# Mutating a nanobody against Cas2, variant by variant

The target was Cas2, a CRISPR-associated endoribonuclease from Bacillota: MSGKMKYYLVCYDIREPKRWKKCFRLMKGYGERIQYSVFQCYLSERAMAQLRWELAKILSKEDSLLIAPIYAPDQNKIIQWNMSAEWSPDRERFKTL

The starting binder was a 118-residue nanobody: QVQLQESGGGLVQAGGSLRLSCAASGSDVEDYYVGWYRQAPGKEREFVAAIGIVGSTNYADSVKGRFTISRDNAKNTVYLQMNSLKPEDTAVYYCAVRRNPFDENVYWGQGTQVTVSS

Computed backbone of the complex, before any changes:
Amino acid sequence: MSGKMKYYLVCYDIREPKRWKKCFRLMKGYGERIQYSVFQCYLSERAMAQLRWELAKILSKEDSLLIAPIYAPDQNKIIQWNMSAEWSPDRERFKTL
Amino acid sequence: QVQLQESGGGLVQAGGSLRLSCAASGSDVEDYYVGWYRQAPGKEREFVAAIGIVGSTNYADSVKGRFTISRDNAKNTVYLQMNSLKPEDTAVYYCAVRRNPFDENVYWGQGTQVTVSS
Repeated sequence: MSGKMKYYLVCYDIREPKRWKKCFRLMKGYGERIQYSVFQCYLSERAMAQLRWELAKILSKEDSLLIAPIYAPDQNKIIQWNMSAEWSPDRERFKTL
Repeated sequence: QVQLQESGGGLVQAGGSLRLSCAASGSDVEDYYVGWYRQAPGKEREFVAAIGIVGSTNYADSVKGRFTISRDNAKNTVYLQMNSLKPEDTAVYYCAVRRNPFDENVYWGQGTQVTVSS
């Protein structure tokens, strides 16, 4: 069975365009984009570990990565303005193929 | 919504080869974790091979060295090259996509029959 699911904010800054595109494609498999290089993820610890392992294969020492777990009740406290797509607690957004 | 169509199955003699194709439409196949699974009569569906978004591959022990999974993004198609086929490989082969290896949401193709005669 899947493990307990957690919300994550994932942000990256990748300077080389080909690596950026690989990272973007990878992240679409693990989450939903809310800004250019910012994703909302809803993942088990195992899925997050797999994501981190795959990200390590793409990222270079000049790139940056931030992964922050978000405590689910705090989602109502997230302040958003003029986002490309909003952070949403709606889990149905993660079930579309 | 992604759609999948498998092809390339058939009847082949032991020791022979087949190449299965999984053509995707409605979405880009390169955006998915794509796997091949097989189901023989009276058995549970089992993992055969998979290719990840960044190109890494995994194989079941029973097929390592004989089967090769690959992806052609221009044709939006994933292939399974099956060499040195054995009667034990006889099954319906399914292509499946998921967003990542641990996602429970899976889209299955219709399947293609592979029959290996002794």

The site on the target was mostly helical. It took in a lysine- and arginine-rich stretch from K22 to Y30, followed by G31 and the strand residue E32; a second patch from L43 to I58; and the chain's tail, R93 to L97. All three of the nanobody's binding loops, CDR1, CDR2 and CDR3, touched it.

Every structure and outcome here came from computation, and none was measured at the bench. Residues are numbered sequentially along each chain, without an antibody numbering scheme.

## 1. R99→W + N105→S

In the binder's CDR3, R99 formed a salt bridge with target E32, hydrogen-bonded to the backbone of K28, G31 and F94, and lay against G29 and L97. Binder N105 rested on target K95.

The variant showed greatly reduced predicted binding, with no reliable placement on the target. Tryptophan lacks arginine's charge and spread of hydrogen-bond donors, a plausible cause, though the serine may have contributed.

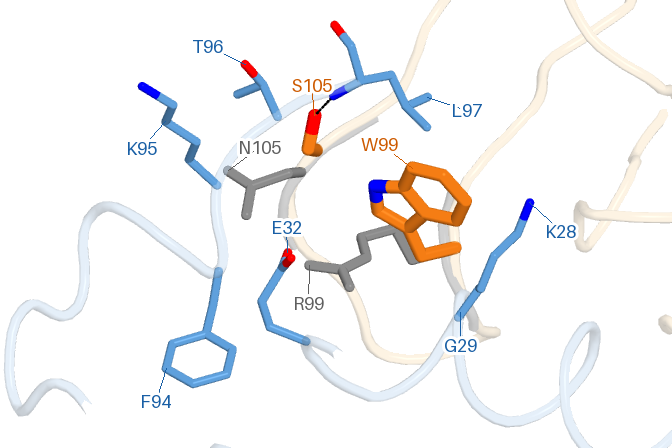
R99→W + N105→S near target K28, E32, F94 and K95, with old side chains gray, new ones orange and target residues blue. Each close-up shows one of several predicted models, with close polar atoms joined by dashes; a bond that most other predictions lack is treated as absent in the text.

## 2. V97→P

Binder V97, at the start of CDR3, only grazed target L97.

The variant's predicted affinity decreased sharply, and no trustworthy complex emerged. So faint a contact hardly explains that. Proline restricts the backbone and removes its amide hydrogen, which may have distorted the base of the loop.

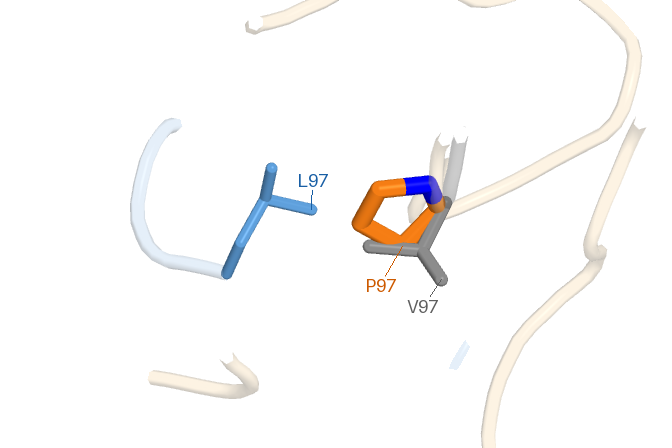
V97→P beside target L97, with the variant overlaid on the earlier design's pose.

## 3. D103→A

D103, in the binder's CDR3, brushed target F94.

When it came to D103→A, modelled binding got better, and the mutation was kept. Alanine made no consistent contact, but binder R99 gained hydrogen bonds to the target backbone at R93 and T96 and settled against F94, while binder P101 left target Q50. Removing a nearby negative charge may have freed the arginine to engage the target's tail.

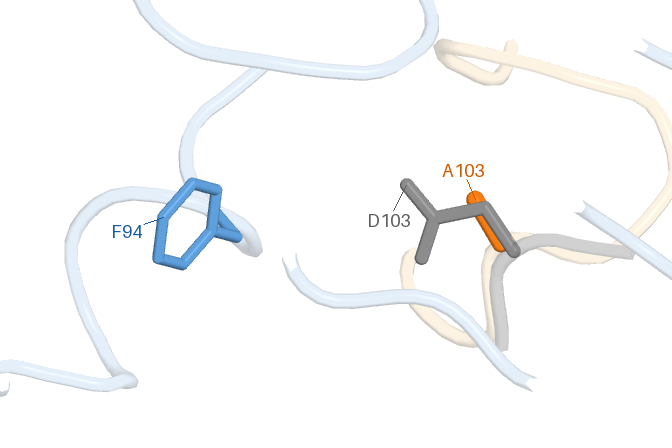
D103→A next to target F94.

## 4. S56→N

The binder's CDR2 residue S56 sat just within reach of target E54 and K57.

Relative to the best design so far, S56→N was predicted to bind worse. Asparagine reached target W53, and binder V54 met target E54. However, binder Y32 lost target L97, and R99 lost its bonds to the target's K28 and G31 backbone. The larger side chain may have nudged the binder out of position.

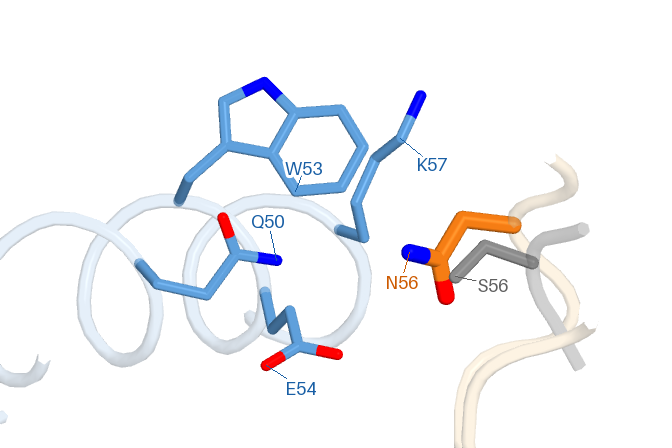
S56→N among target Q50, W53, E54 and K57.

## 5. V54→T

Binder V54, also in CDR2, nestled against target L26 and I58.

With V54→T, the binder appeared in the prediction to hold the target about as tightly, so valine stayed. The similarly shaped threonine kept both contacts and hydrogen-bonded to target E54. That bond perhaps just repaid the cost of putting a hydroxyl beside hydrophobic residues.

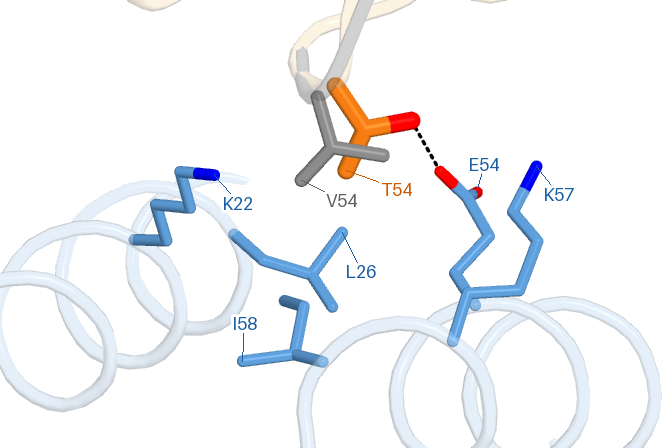
V54→T with target K22, L26, E54, K57 and I58.

## 6. I53→W

Next door in CDR2, binder I53 lay against target R25 and L26.

I53→W was likely a far poorer binder than the best design so far, according to the prediction, which found no convincing way to dock it. The space against this helix was probably too shallow for an indole ring.

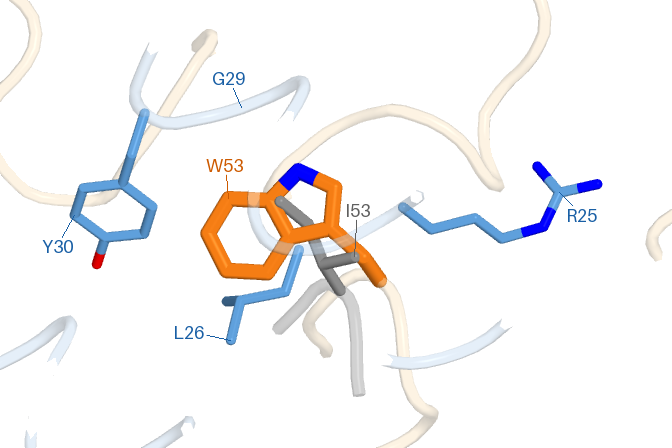
I53→W facing target R25, L26, G29 and Y30.

## 7. R99→H

Binder R99 now bonded to the target backbone at K28, G31, R93, F94 and T96, alongside its salt bridge with E32.

The R99→H variant showed much weaker computed binding. Histidine still touched target G29 and L97, and binder P101 regained target Q50, but the salt bridge and backbone bonds at position 99 vanished. Short and mostly uncharged, histidine apparently could not replace arginine's polar tip.

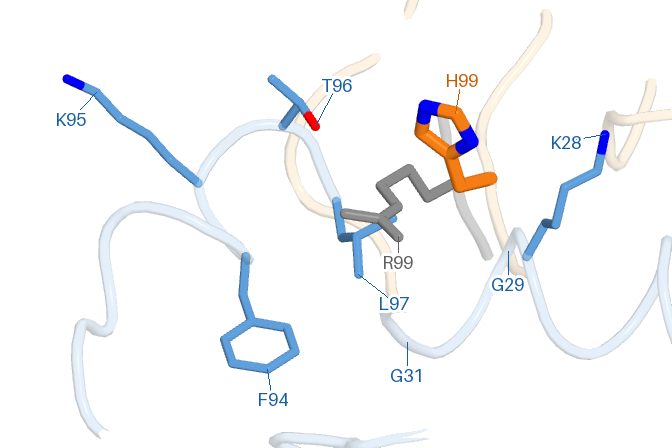
R99→H amid target K28, G29, G31, F94 and L97.

## 8. R99→F

Besides its polar contacts, binder R99 pressed against target G29, F94 and L97. This variant put phenylalanine there.

Its predicted affinity fell steeply, and it had no dependable position on the target. A phenyl ring can pack, but offers nothing to backbone carbonyls or a glutamate, suggesting that the polar contacts were what mattered.

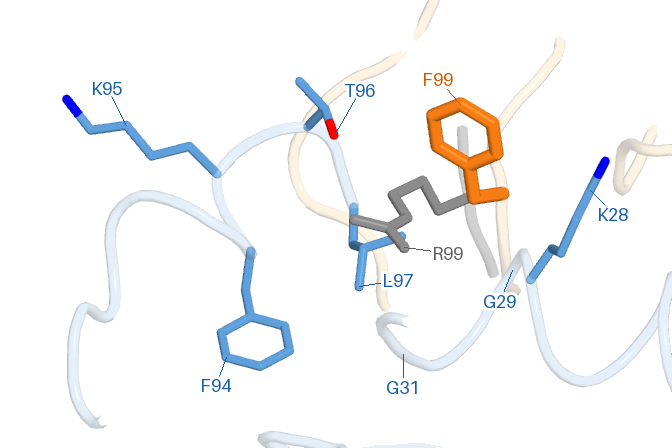
R99→F surrounded by target K28, G29, G31, F94 and L97.

## 9. F102→Y

F102, in the middle of the binder's CDR3, lay across target R46, A47 and Q50.

Here, modelled binding got better, and tyrosine was carried forward with A103. The ring kept the same partners, and binder P101 returned to target Q50. A hydroxyl may suit this fairly polar surface, although no new hydrogen bond appeared to support that idea.

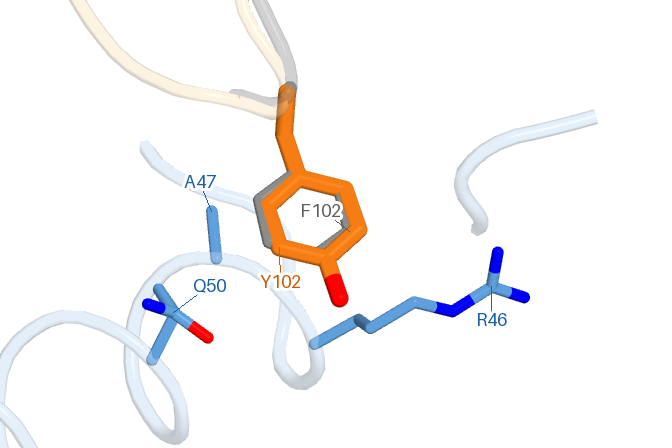
F102→Y against target R46, A47 and Q50.

## 10. S56→N

This mutation returned, now in the binder carrying Y102. As before, S56 skimmed target E54 and K57.

Compared with the best design so far, it was predicted to bind worse. Asparagine again leaned on target W53, but this time nothing was lost elsewhere. The contacts left the decline unexplained, and cast doubt on the earlier losses as the whole cause.

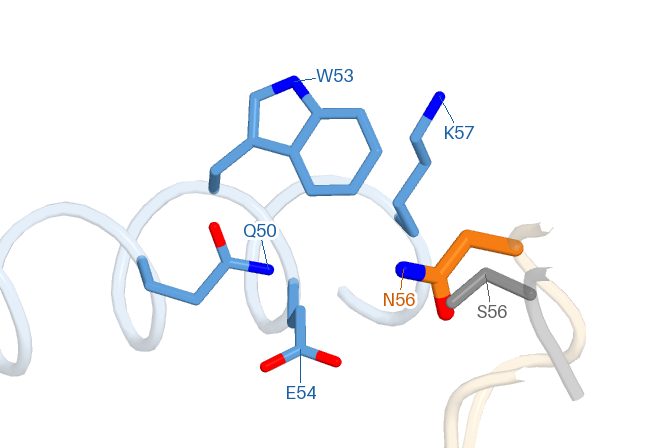
S56→N near target Q50, W53, E54 and K57.

## 11. Y32→P

In CDR1, binder Y32 rested against L97, the target's last residue.

With Y32→P, the modelled binder appeared to grip far less tightly. Proline found no lasting contact and the nanobody shifted: binder D31 lost its salt bridge with target K28, and binder V54 left target L26. Both the missing ring and a constrained CDR1 backbone could have been responsible.

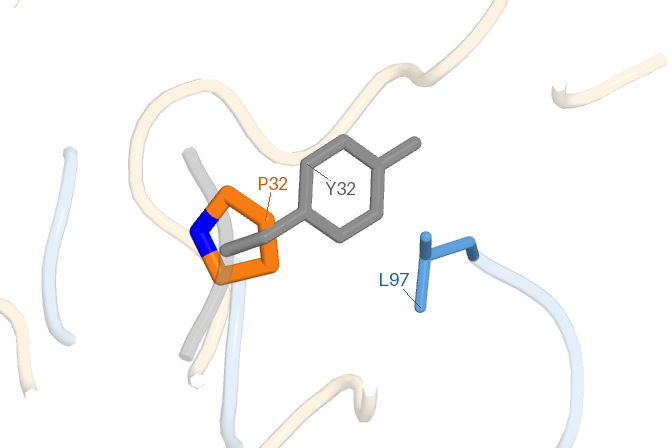
Y32→P beside target L97.

## 12. R99→I

Isoleucine replaced binder R99, which linked target E32 with backbone groups around K28 and F94.

The prediction made R99→I a much poorer binder than the best design so far, with no credible docking. Like the rings tried here, a branched hydrocarbon could not reproduce arginine's reach and charge, so bulk alone was probably not the problem.

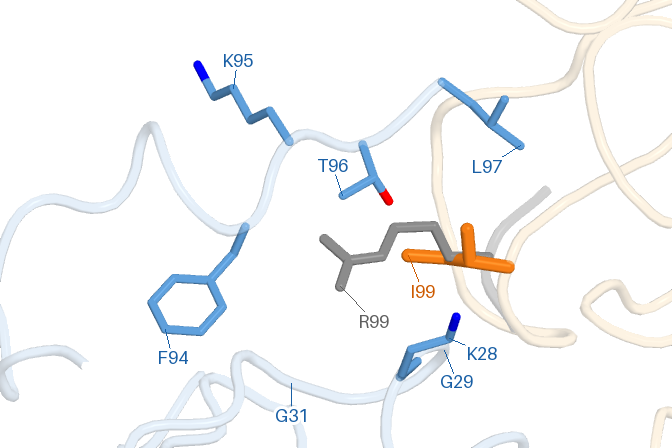
R99→I among target K28, G29, G31, F94 and L97.

## 13. Y32→D

Binder Y32, the ring touching target L97, became aspartate.

The variant showed far lower predicted binding. Aspartate made no stable contact, and nothing else at the interface changed. A short, charged side chain is a poor partner for leucine, and together with the proline result this suggested that the tyrosine itself mattered.

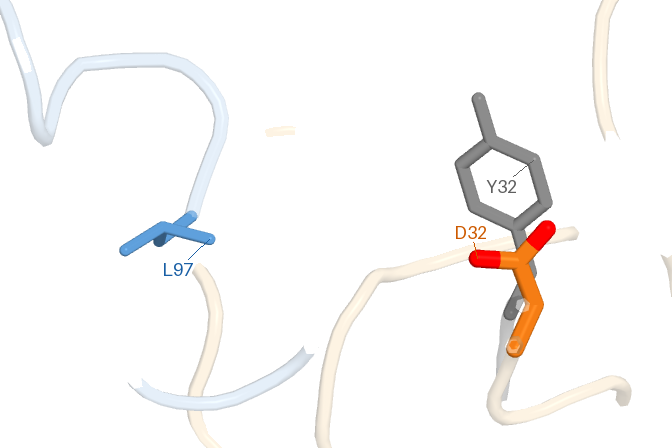
Y32→D next to target L97.

## 14. Y32→F + V106→N

Both binder residues neighbored target L97: Y32 packed against it, while V106 in CDR3 scarcely reached it.

The variant's computed affinity dropped heavily. Yet F32, N106 and binder Y107 all touched target L97, and N106 bonded to the target's K95 backbone, while binder N105 lost the bond it had by then formed there. These contacts did not explain so large a drop, and neither mutation could be singled out.

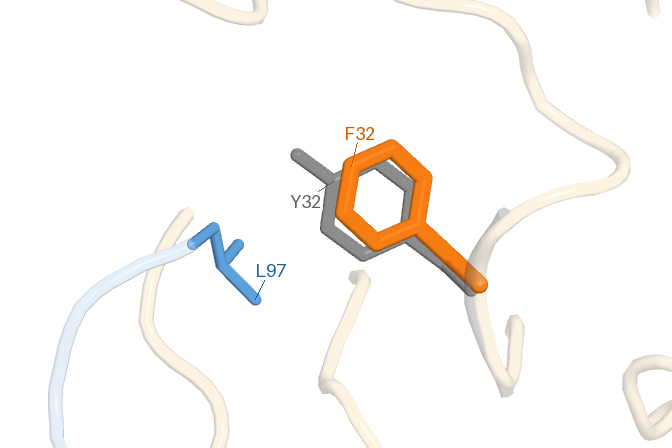
Y32→F alongside target L97.

## 15. D31→Y + V54→I

Binder D31, in CDR1, formed salt bridges with target R25 and K28. Binder V54 touched target L26 and I58.

For this pair, predicted binding got better, and both mutations were kept. Y31 spread over target F24, R25 and K28, while I54 added target K22, E54 and K57 to valine's partners. Binder E30 lost its salt bridge with target R25, and R99 came off target L97.

Broader packing seems to have outweighed the lost charge pairs. Exposed salt bridges often contribute little, and lysine and arginine have long carbon stems to pack against. Neither mutation was tried alone, so the credit stayed with the pair.

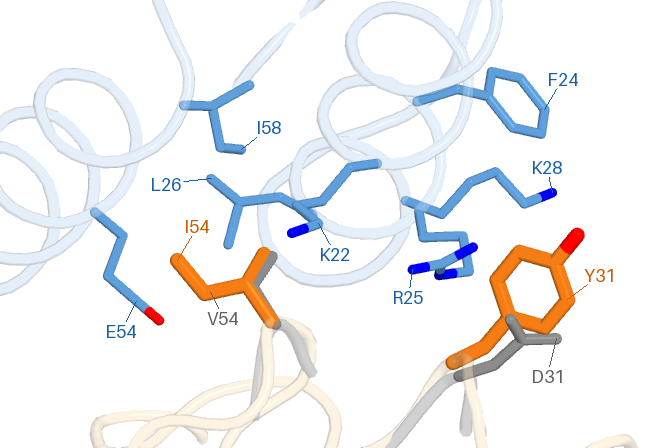
D31→Y + V54→I with target K22, F24, R25, L26, K28, E54 and I58.

## 16. R99→S + Y102→H

Binder R99 held target E32 and the surrounding backbone, while Y102 covered target R46, A47 and Q50.

Against the best design so far, this variant was predicted to bind far worse, and it could not be placed with confidence. Serine's short reach would fit the earlier results at position 99, but histidine's share remained unknown.

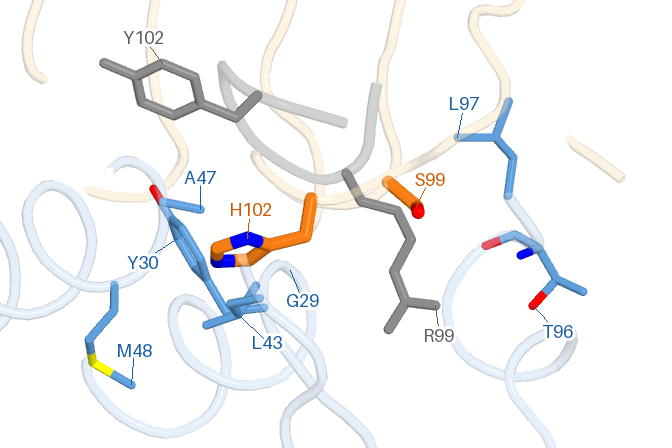
R99→S + Y102→H overlaid on the earlier design's pose, near target G29, Y30, L43, A47 and L97.

## 17. I53→V + N105→Y

Binder I53 sat on target R25 and L26, and N105 hydrogen-bonded to the target's K95 backbone.

With both mutations, the modelled binder appeared to hold on about as tightly, and neither was adopted. Valine kept isoleucine's partners, tyrosine only grazed target K95 and L97, and binder R99 traded packing on target F94 for L97. The N105 bond seemed dispensable, unless the two changes offset each other.

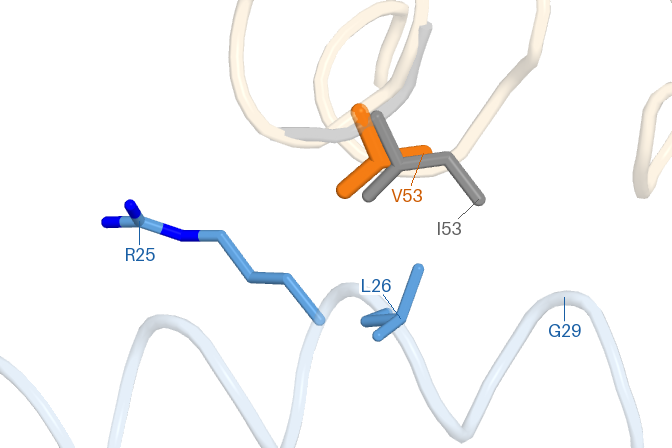
I53→V facing target R25, L26 and G29.

## 18. E30→Q

Binder E30, in CDR1, still lay against target R25, though without a salt bridge.

E30→Q came out as a much poorer predicted binder than the best design so far. Glutamine kept the contact and binder R99 regained target L97, so the contacts gave no explanation. Longer-range attraction to this positively charged helix may have mattered, particularly with D31 already gone.

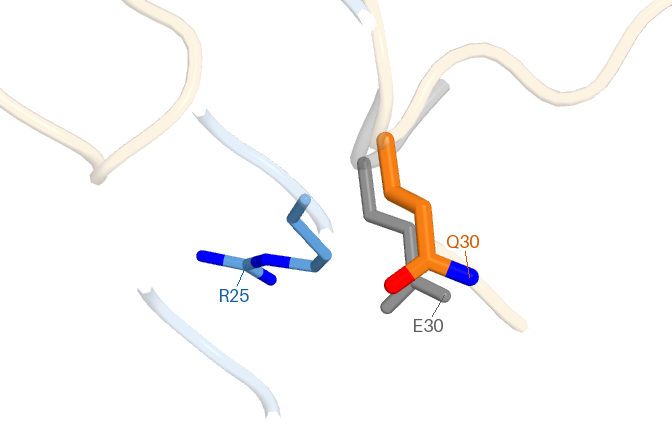
E30→Q beside target R25.

## 19. I53→V + S56→N

In the binder's CDR2, I53 packed against target R25 and L26, and S56 lightly touched target K57.

The variant showed essentially unchanged predicted binding and was not kept. Valine preserved its contacts, while asparagine met target W53 and now also hydrogen-bonded to target E54. That bond might explain why N56 was tolerated here, though V53 or the mutations adopted since its last test could also have helped.

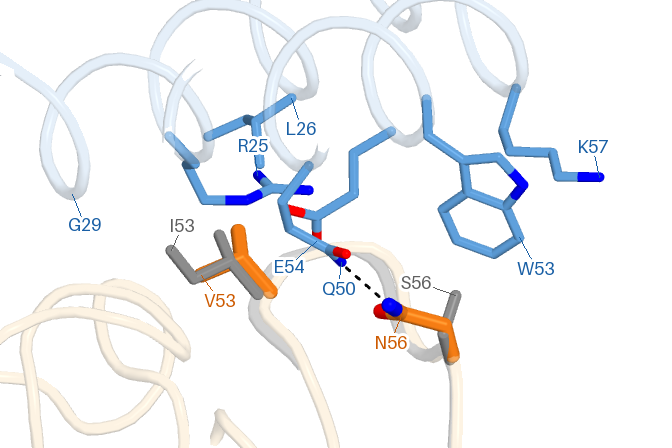
I53→V + S56→N with target R25, L26, W53, E54 and K57.

## What this target wants from a binder

The best design was variant 15, carrying D31→Y + V54→I + F102→Y + D103→A: QVQLQESGGGLVQAGGSLRLSCAASGSDVEYYYVGWYRQAPGKEREFVAAIGIIGSTNYADSVKGRFTISRDNAKNTVYLQMNSLKPEDTAVYYCAVRRNPYAENVYWGQGTQVTVSS

It was predicted to bind far better than the starting nanobody, with moderate confidence in the modelled interface.

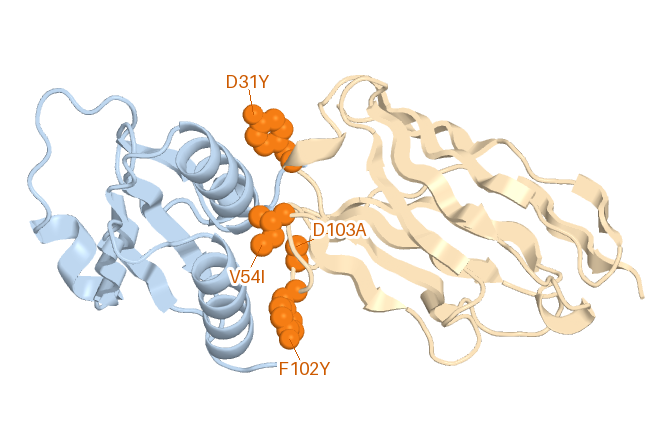
The final complex, with the target pale blue, the binder pale orange and side chains that differ from the start as orange spheres.

Above all, the predictions favored arginine at binder position 99, pairing with target E32 and tying the backbone around K28 to the target's tail. Beside it, binder N100 bonded to the target's G29 backbone and touched Y30, and P101 met target Q50, though neither was varied. Tyrosine was preferred to phenylalanine at 102, over target R46, A47 and Q50, and alanine to aspartate at 103.

In CDR1, the predictions favored a negative charge at 30, near target R25, and tyrosine at 32, against target L97. In CDR2, they favored a modest branched side chain at 53. Tyrosine at 31 and isoleucine at 54 helped as a pair, covering more of the target's helices.

The changes to avoid, by these predictions, were replacing R99, neutralizing E30, and putting tryptophan at binder position 53, proline at 32 or 97, or aspartate at 32. Y32→F + V106→N also fared badly, and asparagine at 56 never improved on serine. Extra contacts did not by themselves mean better predicted binding.